Designing a minibinder for an HTH cro/C1-type domain-containing protein

The target is an HTH cro/C1-type domain-containing protein: MVRLPLTPAEVERGQRLGALLRRARGERSMLDTALAAGVSPETLRKIETGRVATPAFPTIAAISDALGLSLDAVWAEISRPEPGTRTPGSDHHVQERLAS

The starting minibinder is: SGERKKVALELGYELLEMVKNAPKATKEDIHELDKKFNKAEDEFPGYKGLIKLYDVLVPFRYNKVLGLMSDDELIEKYSKDVEKVIKEVKEEQ

This is the structural model for those sequences.
């Protein structure tokens, strides 16, 4: 099966999604989060580390729901034109803005 | 730096001990180790040594907790996986 190449924008968006979900999970168990979302722990692991650039929409929705995140806010954050350089403190602003 | 390697080796050996003692690994023990890996990855994001070790803990926990593999199967498979990663971490410059 031939896969279409990922664009740099898609790769970066996947990395932002993974970082966002990892920060939103905080100290919660990754295994328990995966089970609550109905996804395999391996899938959540790969998403959080940015190794899955374009997860299926139902997968993103289930993880976001398990973490209490608004999908509109998640999309707005990961699709921003200016890629975020992670800095100390920026995770707090993102978490506050994305909490339902 | 040498600190991330030290942390990865410490966690790697802790994971190896847990896997080799799979019949006694409780859900609470595994959860505590999971928290240590999460903390270490927050401190050293993107470090392949930690990523690879945690990639072993994840299926180990899943297969153990859900009873999908016997303890003997868990020990045989995941001890080898952890030992391989520990060796790779030791050989880093």

Every structure and binding effect described here is predicted by computation, not measured.

The first mutant is Lys35Arg/Asn38Tyr, in binder helix 2. Lys35 has no stable partner, while Asn38 rests against target Arg22 and hydrogen-bonds to target Arg25. In this variant, predicted recognition of the target is poorer than in the starting design, which remains the running best. No reliable bound arrangement emerges, and the effects of the two substitutions cannot be separated.

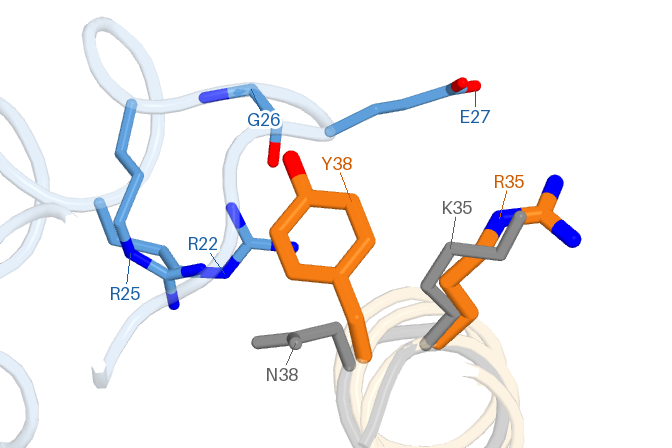
Lys35Arg/Asn38Tyr is overlaid on the earlier pose near target Arg22, Arg25 and Glu27, with old side chains gray, new ones orange and target residues blue. Only one of the repeated predictions is pictured each time, with dashes for its possible hydrogen bonds; the discussion ignores those that don't recur across predictions.

Glu41Trp replaces a helix 2 glutamate that forms a salt bridge with target Arg45. Here the prediction is that binding is down. The mutant cannot be placed with confidence, perhaps because the bulky, neutral indole cannot balance the arginine's charge.

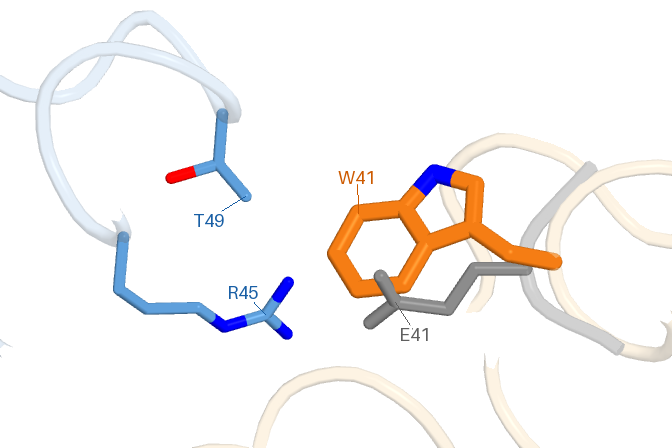
Glu41Trp is overlaid on the earlier pose beside target Arg45 and Thr49.

Asp34Glu lengthens a helix 2 side chain that only grazes target Ser29 and Met30. There is reason to expect that it makes binding stronger, and it becomes the running best. Glu34 forms a salt bridge with target Arg25 and a hydrogen bond to the backbone of target Met30, so the extra methylene probably brings the carboxylate within reach. Elsewhere, binder Val58 gains contact with target Arg45, and binder Asn38 loses its hydrogen bond to target Arg25.

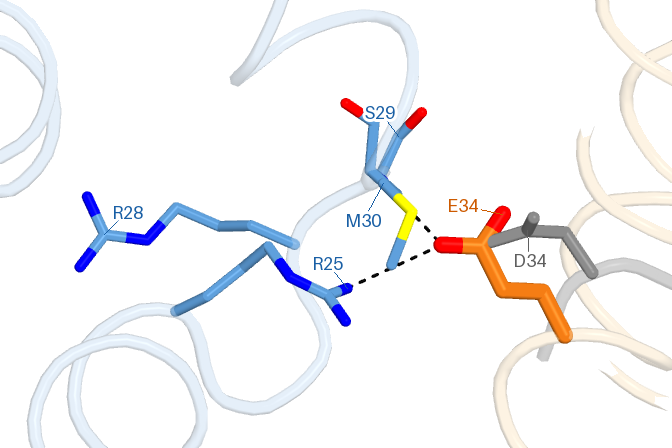
Asp34Glu is shown with target Arg25, Ser29 and Met30.

Lys39Gly/Glu41Gln alters two helix 2 residues, a lysine without a lasting target contact and the glutamate paired with target Arg45. Predicted recognition is far poorer than in the running best, and the binding geometry is uncertain. Glutamine lacks the negative charge and glycine tends to destabilize helices, so either could contribute.

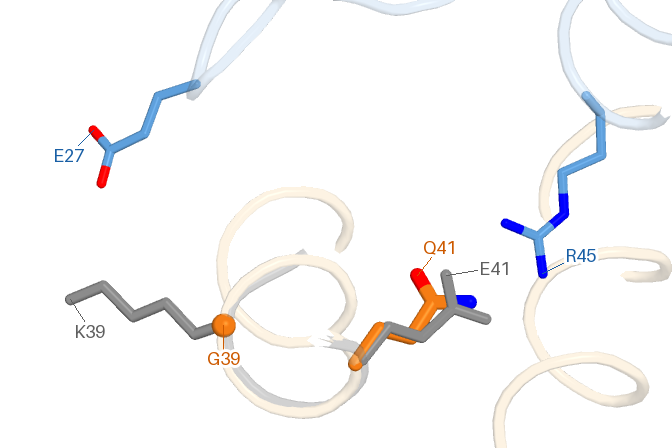
Lys39Gly/Glu41Gln is overlaid on the earlier pose near target Glu27 and Arg45.

Asp42Glu extends the helix 2 aspartate that pairs with target Arg22. The computed call is that binding is sharply down, with no dependable model of the complex. Since the charge is unchanged, this salt bridge may require the shorter side chain.

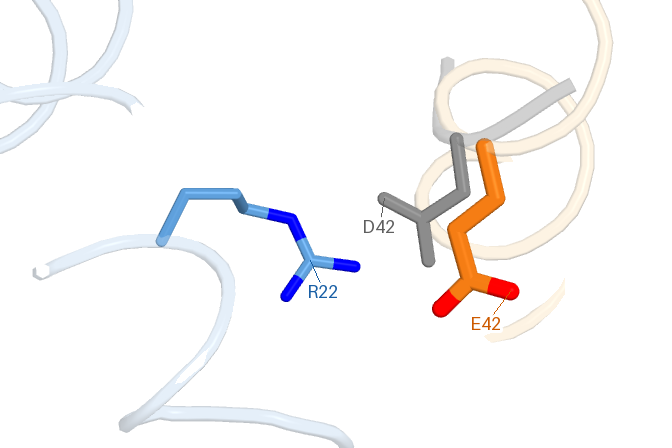
Asp42Glu is overlaid on the earlier pose beside target Arg22.

Asn38Tyr, now on its own, changes the binder residue lying against target Arg22. It is expected to make binding much weaker. Its new contacts are uncertain, but an aromatic ring may be too large for the space the small amide occupies.

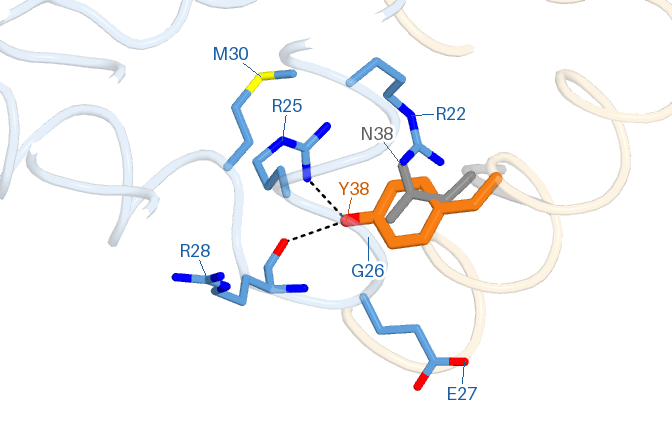
Asn38Tyr is shown with target Arg22, Arg25 and their neighbors.

Lys35His/Ile51Tyr spans two binder helices. In the running best, Lys35 lies against target Glu27, and Ile51, in helix 3, makes a backbone hydrogen bond with target Arg45. Modelled recognition is far poorer in this variant, and no convincing complex forms. Losing a positive charge near the target glutamate or adding a bulky ring could be responsible.

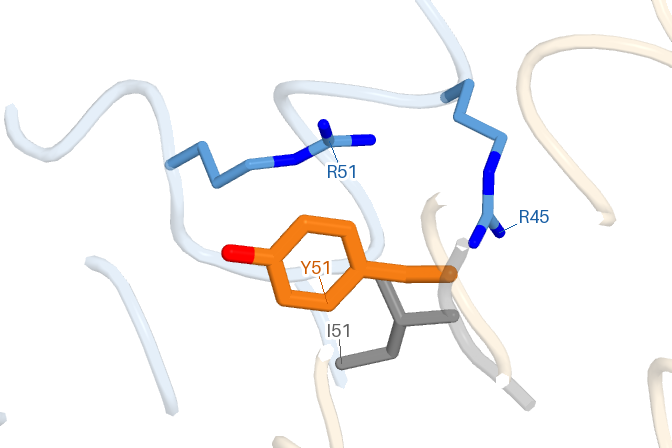
The Ile51Tyr substitution is shown with target Arg45 and Arg51.

Asp55Phe replaces the helix 3 aspartate that forms salt bridges with target Arg45 and Arg51. The prediction is that binding falls steeply. The mutant has no well-defined position on the target, plausibly because phenylalanine leaves these arginines without their shared counter-charge.

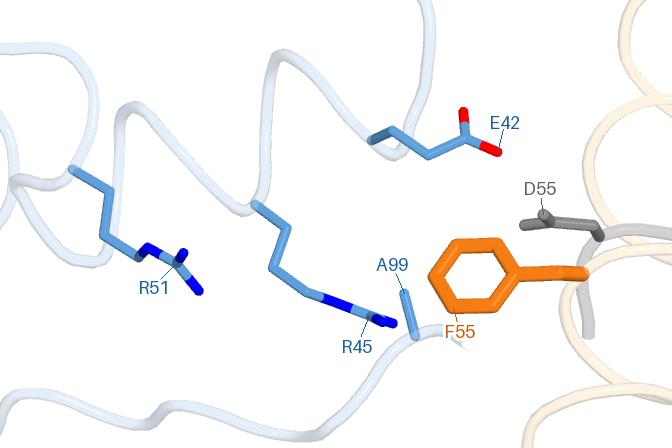
Asp55Phe is shown with target Glu42, Arg45 and Arg51.

His31Leu changes a helix 2 residue that hydrogen-bonds to the backbone of Glu27 and leans on Ser29, both in a target loop. There is reason to expect weaker binding. The bound geometry is unresolved, though leucine's inability to make a side-chain hydrogen bond is a likely cause.

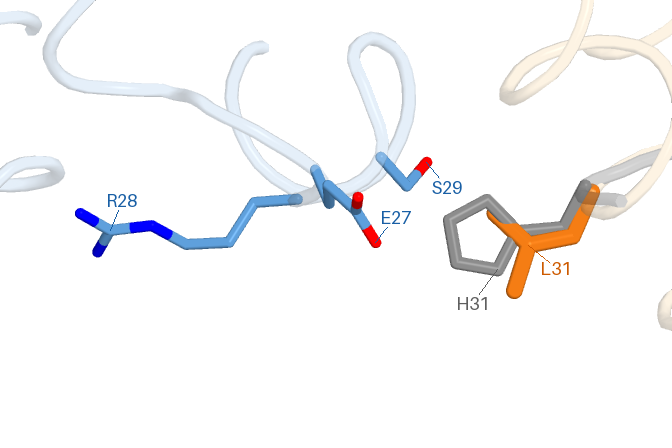
His31Leu is shown with target Glu27, Arg28 and Ser29.

Arg61Ala trims a helix 3 arginine that hydrogen-bonds to target Ser29 and rests on target Leu31. In this variant, predicted recognition is greatly improved, and it becomes the running best. Ala61 only brushes target Leu31, while binder His31 gains a hydrogen bond to the backbone of target Ser29. Removing the long, charged side chain may let the target loop settle against helix 2. A residue can evidently make contacts and still be unfavorable overall.

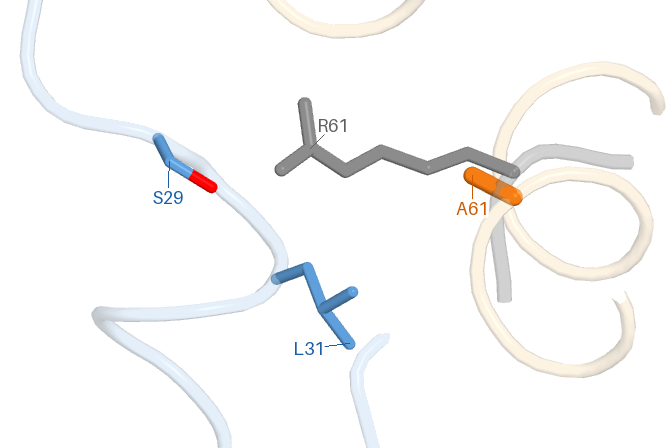
Arg61Ala is shown with target Ser29 and Leu31.

Glu34Phe replaces the binder carboxylate that hydrogen-bonds to the backbone of target Met30. Here the computed call is that binding is far down. Phe34 lies against target Met30 and Leu31, but binder His31 loses its hydrogen bonds to the target loop backbone, and binder Lys35 loses contact with target Glu27. The new hydrophobic packing apparently cannot repay the loss of this polar network.

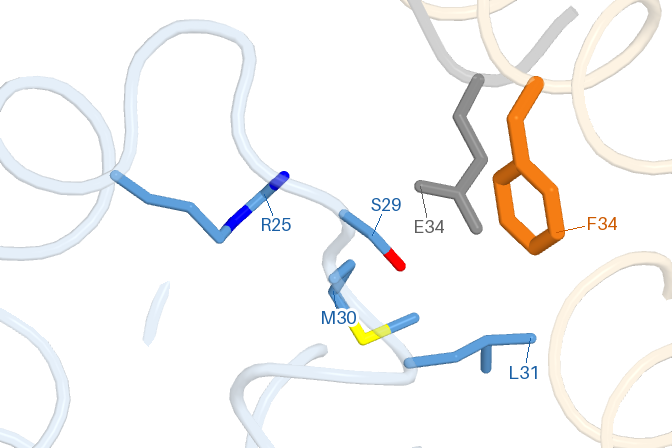
Glu34Phe is shown with target Arg25, Ser29, Met30 and Leu31.

Tyr62Ala removes a helix 3 ring that sits against target Leu31 and Pro41. Binding is expected to be neither stronger nor weaker, and the running best keeps its tyrosine. Alanine scarcely reaches either target residue, which suggests that the ring's packing adds little.

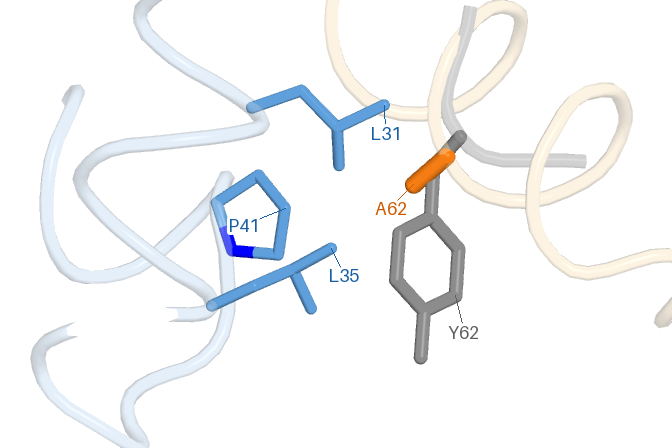
Tyr62Ala is shown with target Leu31, Leu35 and Pro41.

Lys48Glu/Ala61Gln alters helix 3, where Lys48 has no persistent target contact and Ala61 just reaches target Leu31. Predicted recognition is improved over the running best, and both substitutions are carried forward. Gln61 settles against target Leu31, while Glu48 still has no regular partner. Glutamine may restore packing without arginine's length and charge, and glutamate may suit the arginine-rich target surface from a distance, but neither can be credited alone.

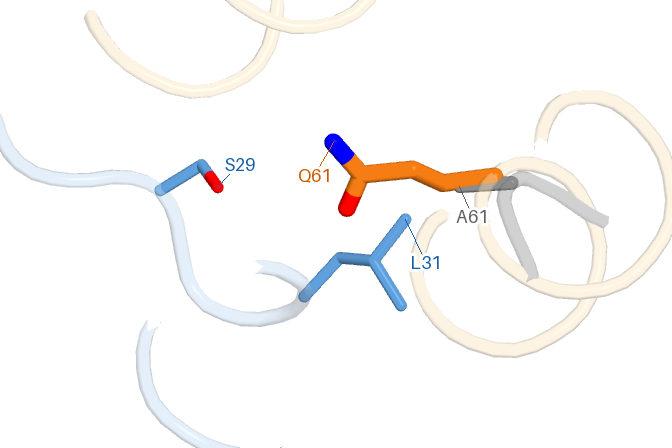
The Ala61Gln substitution is shown with target Ser29 and Leu31.

Pro59Asn replaces a helix 3 proline in marginal contact with target Glu42. The prediction is that binding is flat, so the proline stays. Asn59 finds no lasting partner, and binder His31 loses its hydrogen bond to the backbone of target Ser29. That bond alone is therefore unlikely to explain the earlier gain from Arg61Ala.

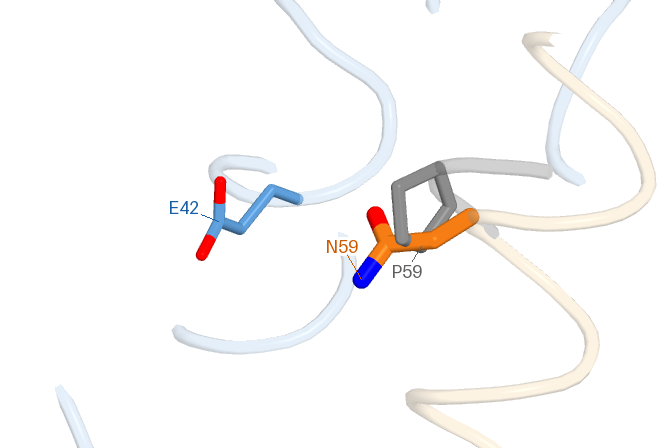
Pro59Asn is shown with target Glu42.

Ile51Glu places an acid at the binder position that makes a backbone hydrogen bond with target Arg45. There is reason to expect about the same binding, and isoleucine is retained. Glu51 keeps the backbone bond and adds packing and a salt bridge with target Arg51. These contacts do not explain the lack of gain, although the cost of desolvating the charges may offset them.

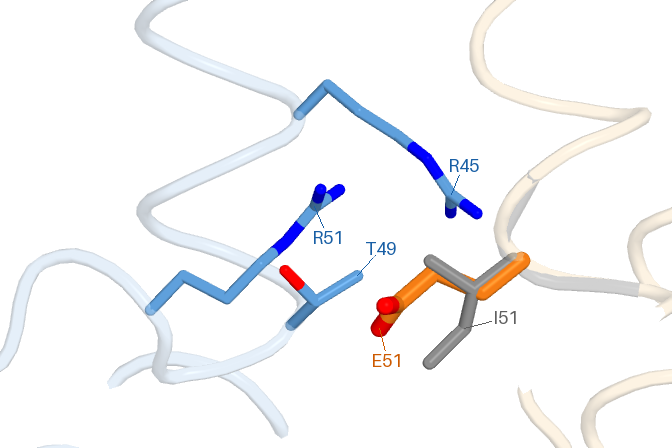
Ile51Glu is shown with target Arg45, Thr49 and Arg51.

Ile51Gln/Asp55Tyr changes that same isoleucine together with the aspartate bridging target Arg45 and Arg51. Modelled recognition is poorer than in the running best, and neither substitution is kept. Gln51 touches target Thr49 but lacks the backbone bond to target Arg45. Tyr55 lies against target Arg45, Lys46 and Arg51 and hydrogen-bonds to target Thr49. Binder Asn38 also loses its hydrogen bond to target Arg25, which had returned in the running best. The missing salt bridges are a plausible cause, consistent with Asp55Phe, although Gln51 may contribute.

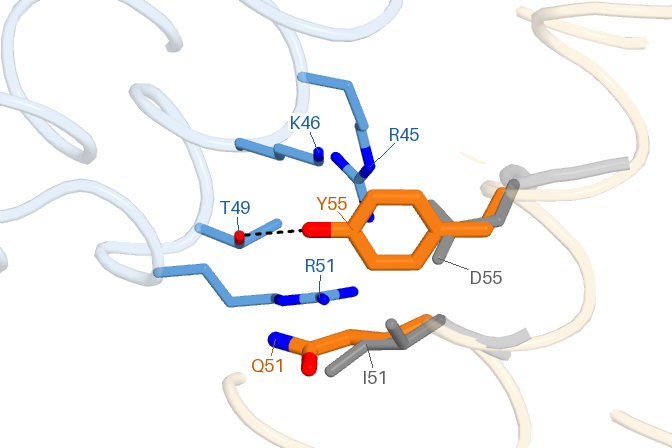
Ile51Gln/Asp55Tyr is shown with target Arg45, Lys46, Thr49 and Arg51.

The best design overall is Asp34Glu/Lys48Glu/Arg61Gln, predicted to bind far better than the starting design through a confidently modelled interface. Its sequence is: SGERKKVALELGYELLEMVKNAPKATKEDIHELEKKFNKAEDEFPGYEGLIKLYDVLVPFQYNKVLGLMSDDELIEKYSKDVEKVIKEVKEEQ

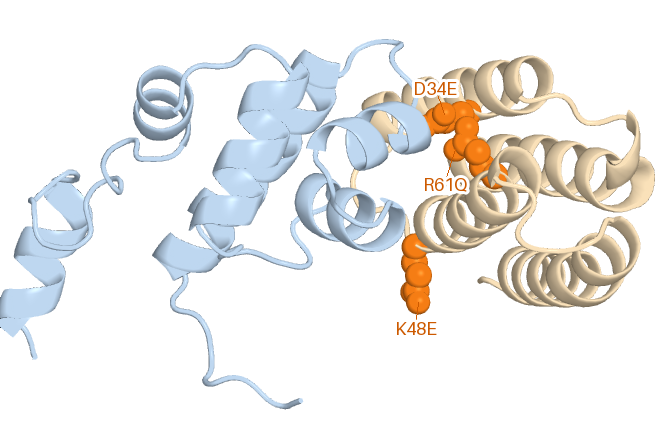
The final complex is shown with the target pale blue, the binder pale orange and the side chains that differ from the start as orange spheres.

Against this target, the predictions favor acidic side chains of suitable length facing the arginines. Binder Glu34 pairs with target Arg25, Asp42 with target Arg22, Glu41 with target Arg45, and Asp55 with target Arg45 and Arg51. Length must be chosen site by site, since glutamate is preferred at position 34 and aspartate at 42. The predictions also favor a hydrogen-bonding histidine at binder position 31 beside the target loop, and a small amide at 38.

Near target Leu31, binder position 61 fares better with a neutral side chain shorter than arginine, and best as glutamine accompanied by Glu48. The binder tolerates Glu51, Asn59 or Ala62 without predicted gain. The main changes to avoid are exchanging the interface acids or Asn38 for aromatic rings, and His31 for leucine, since polar contacts appear to matter more on this surface than added hydrophobic bulk.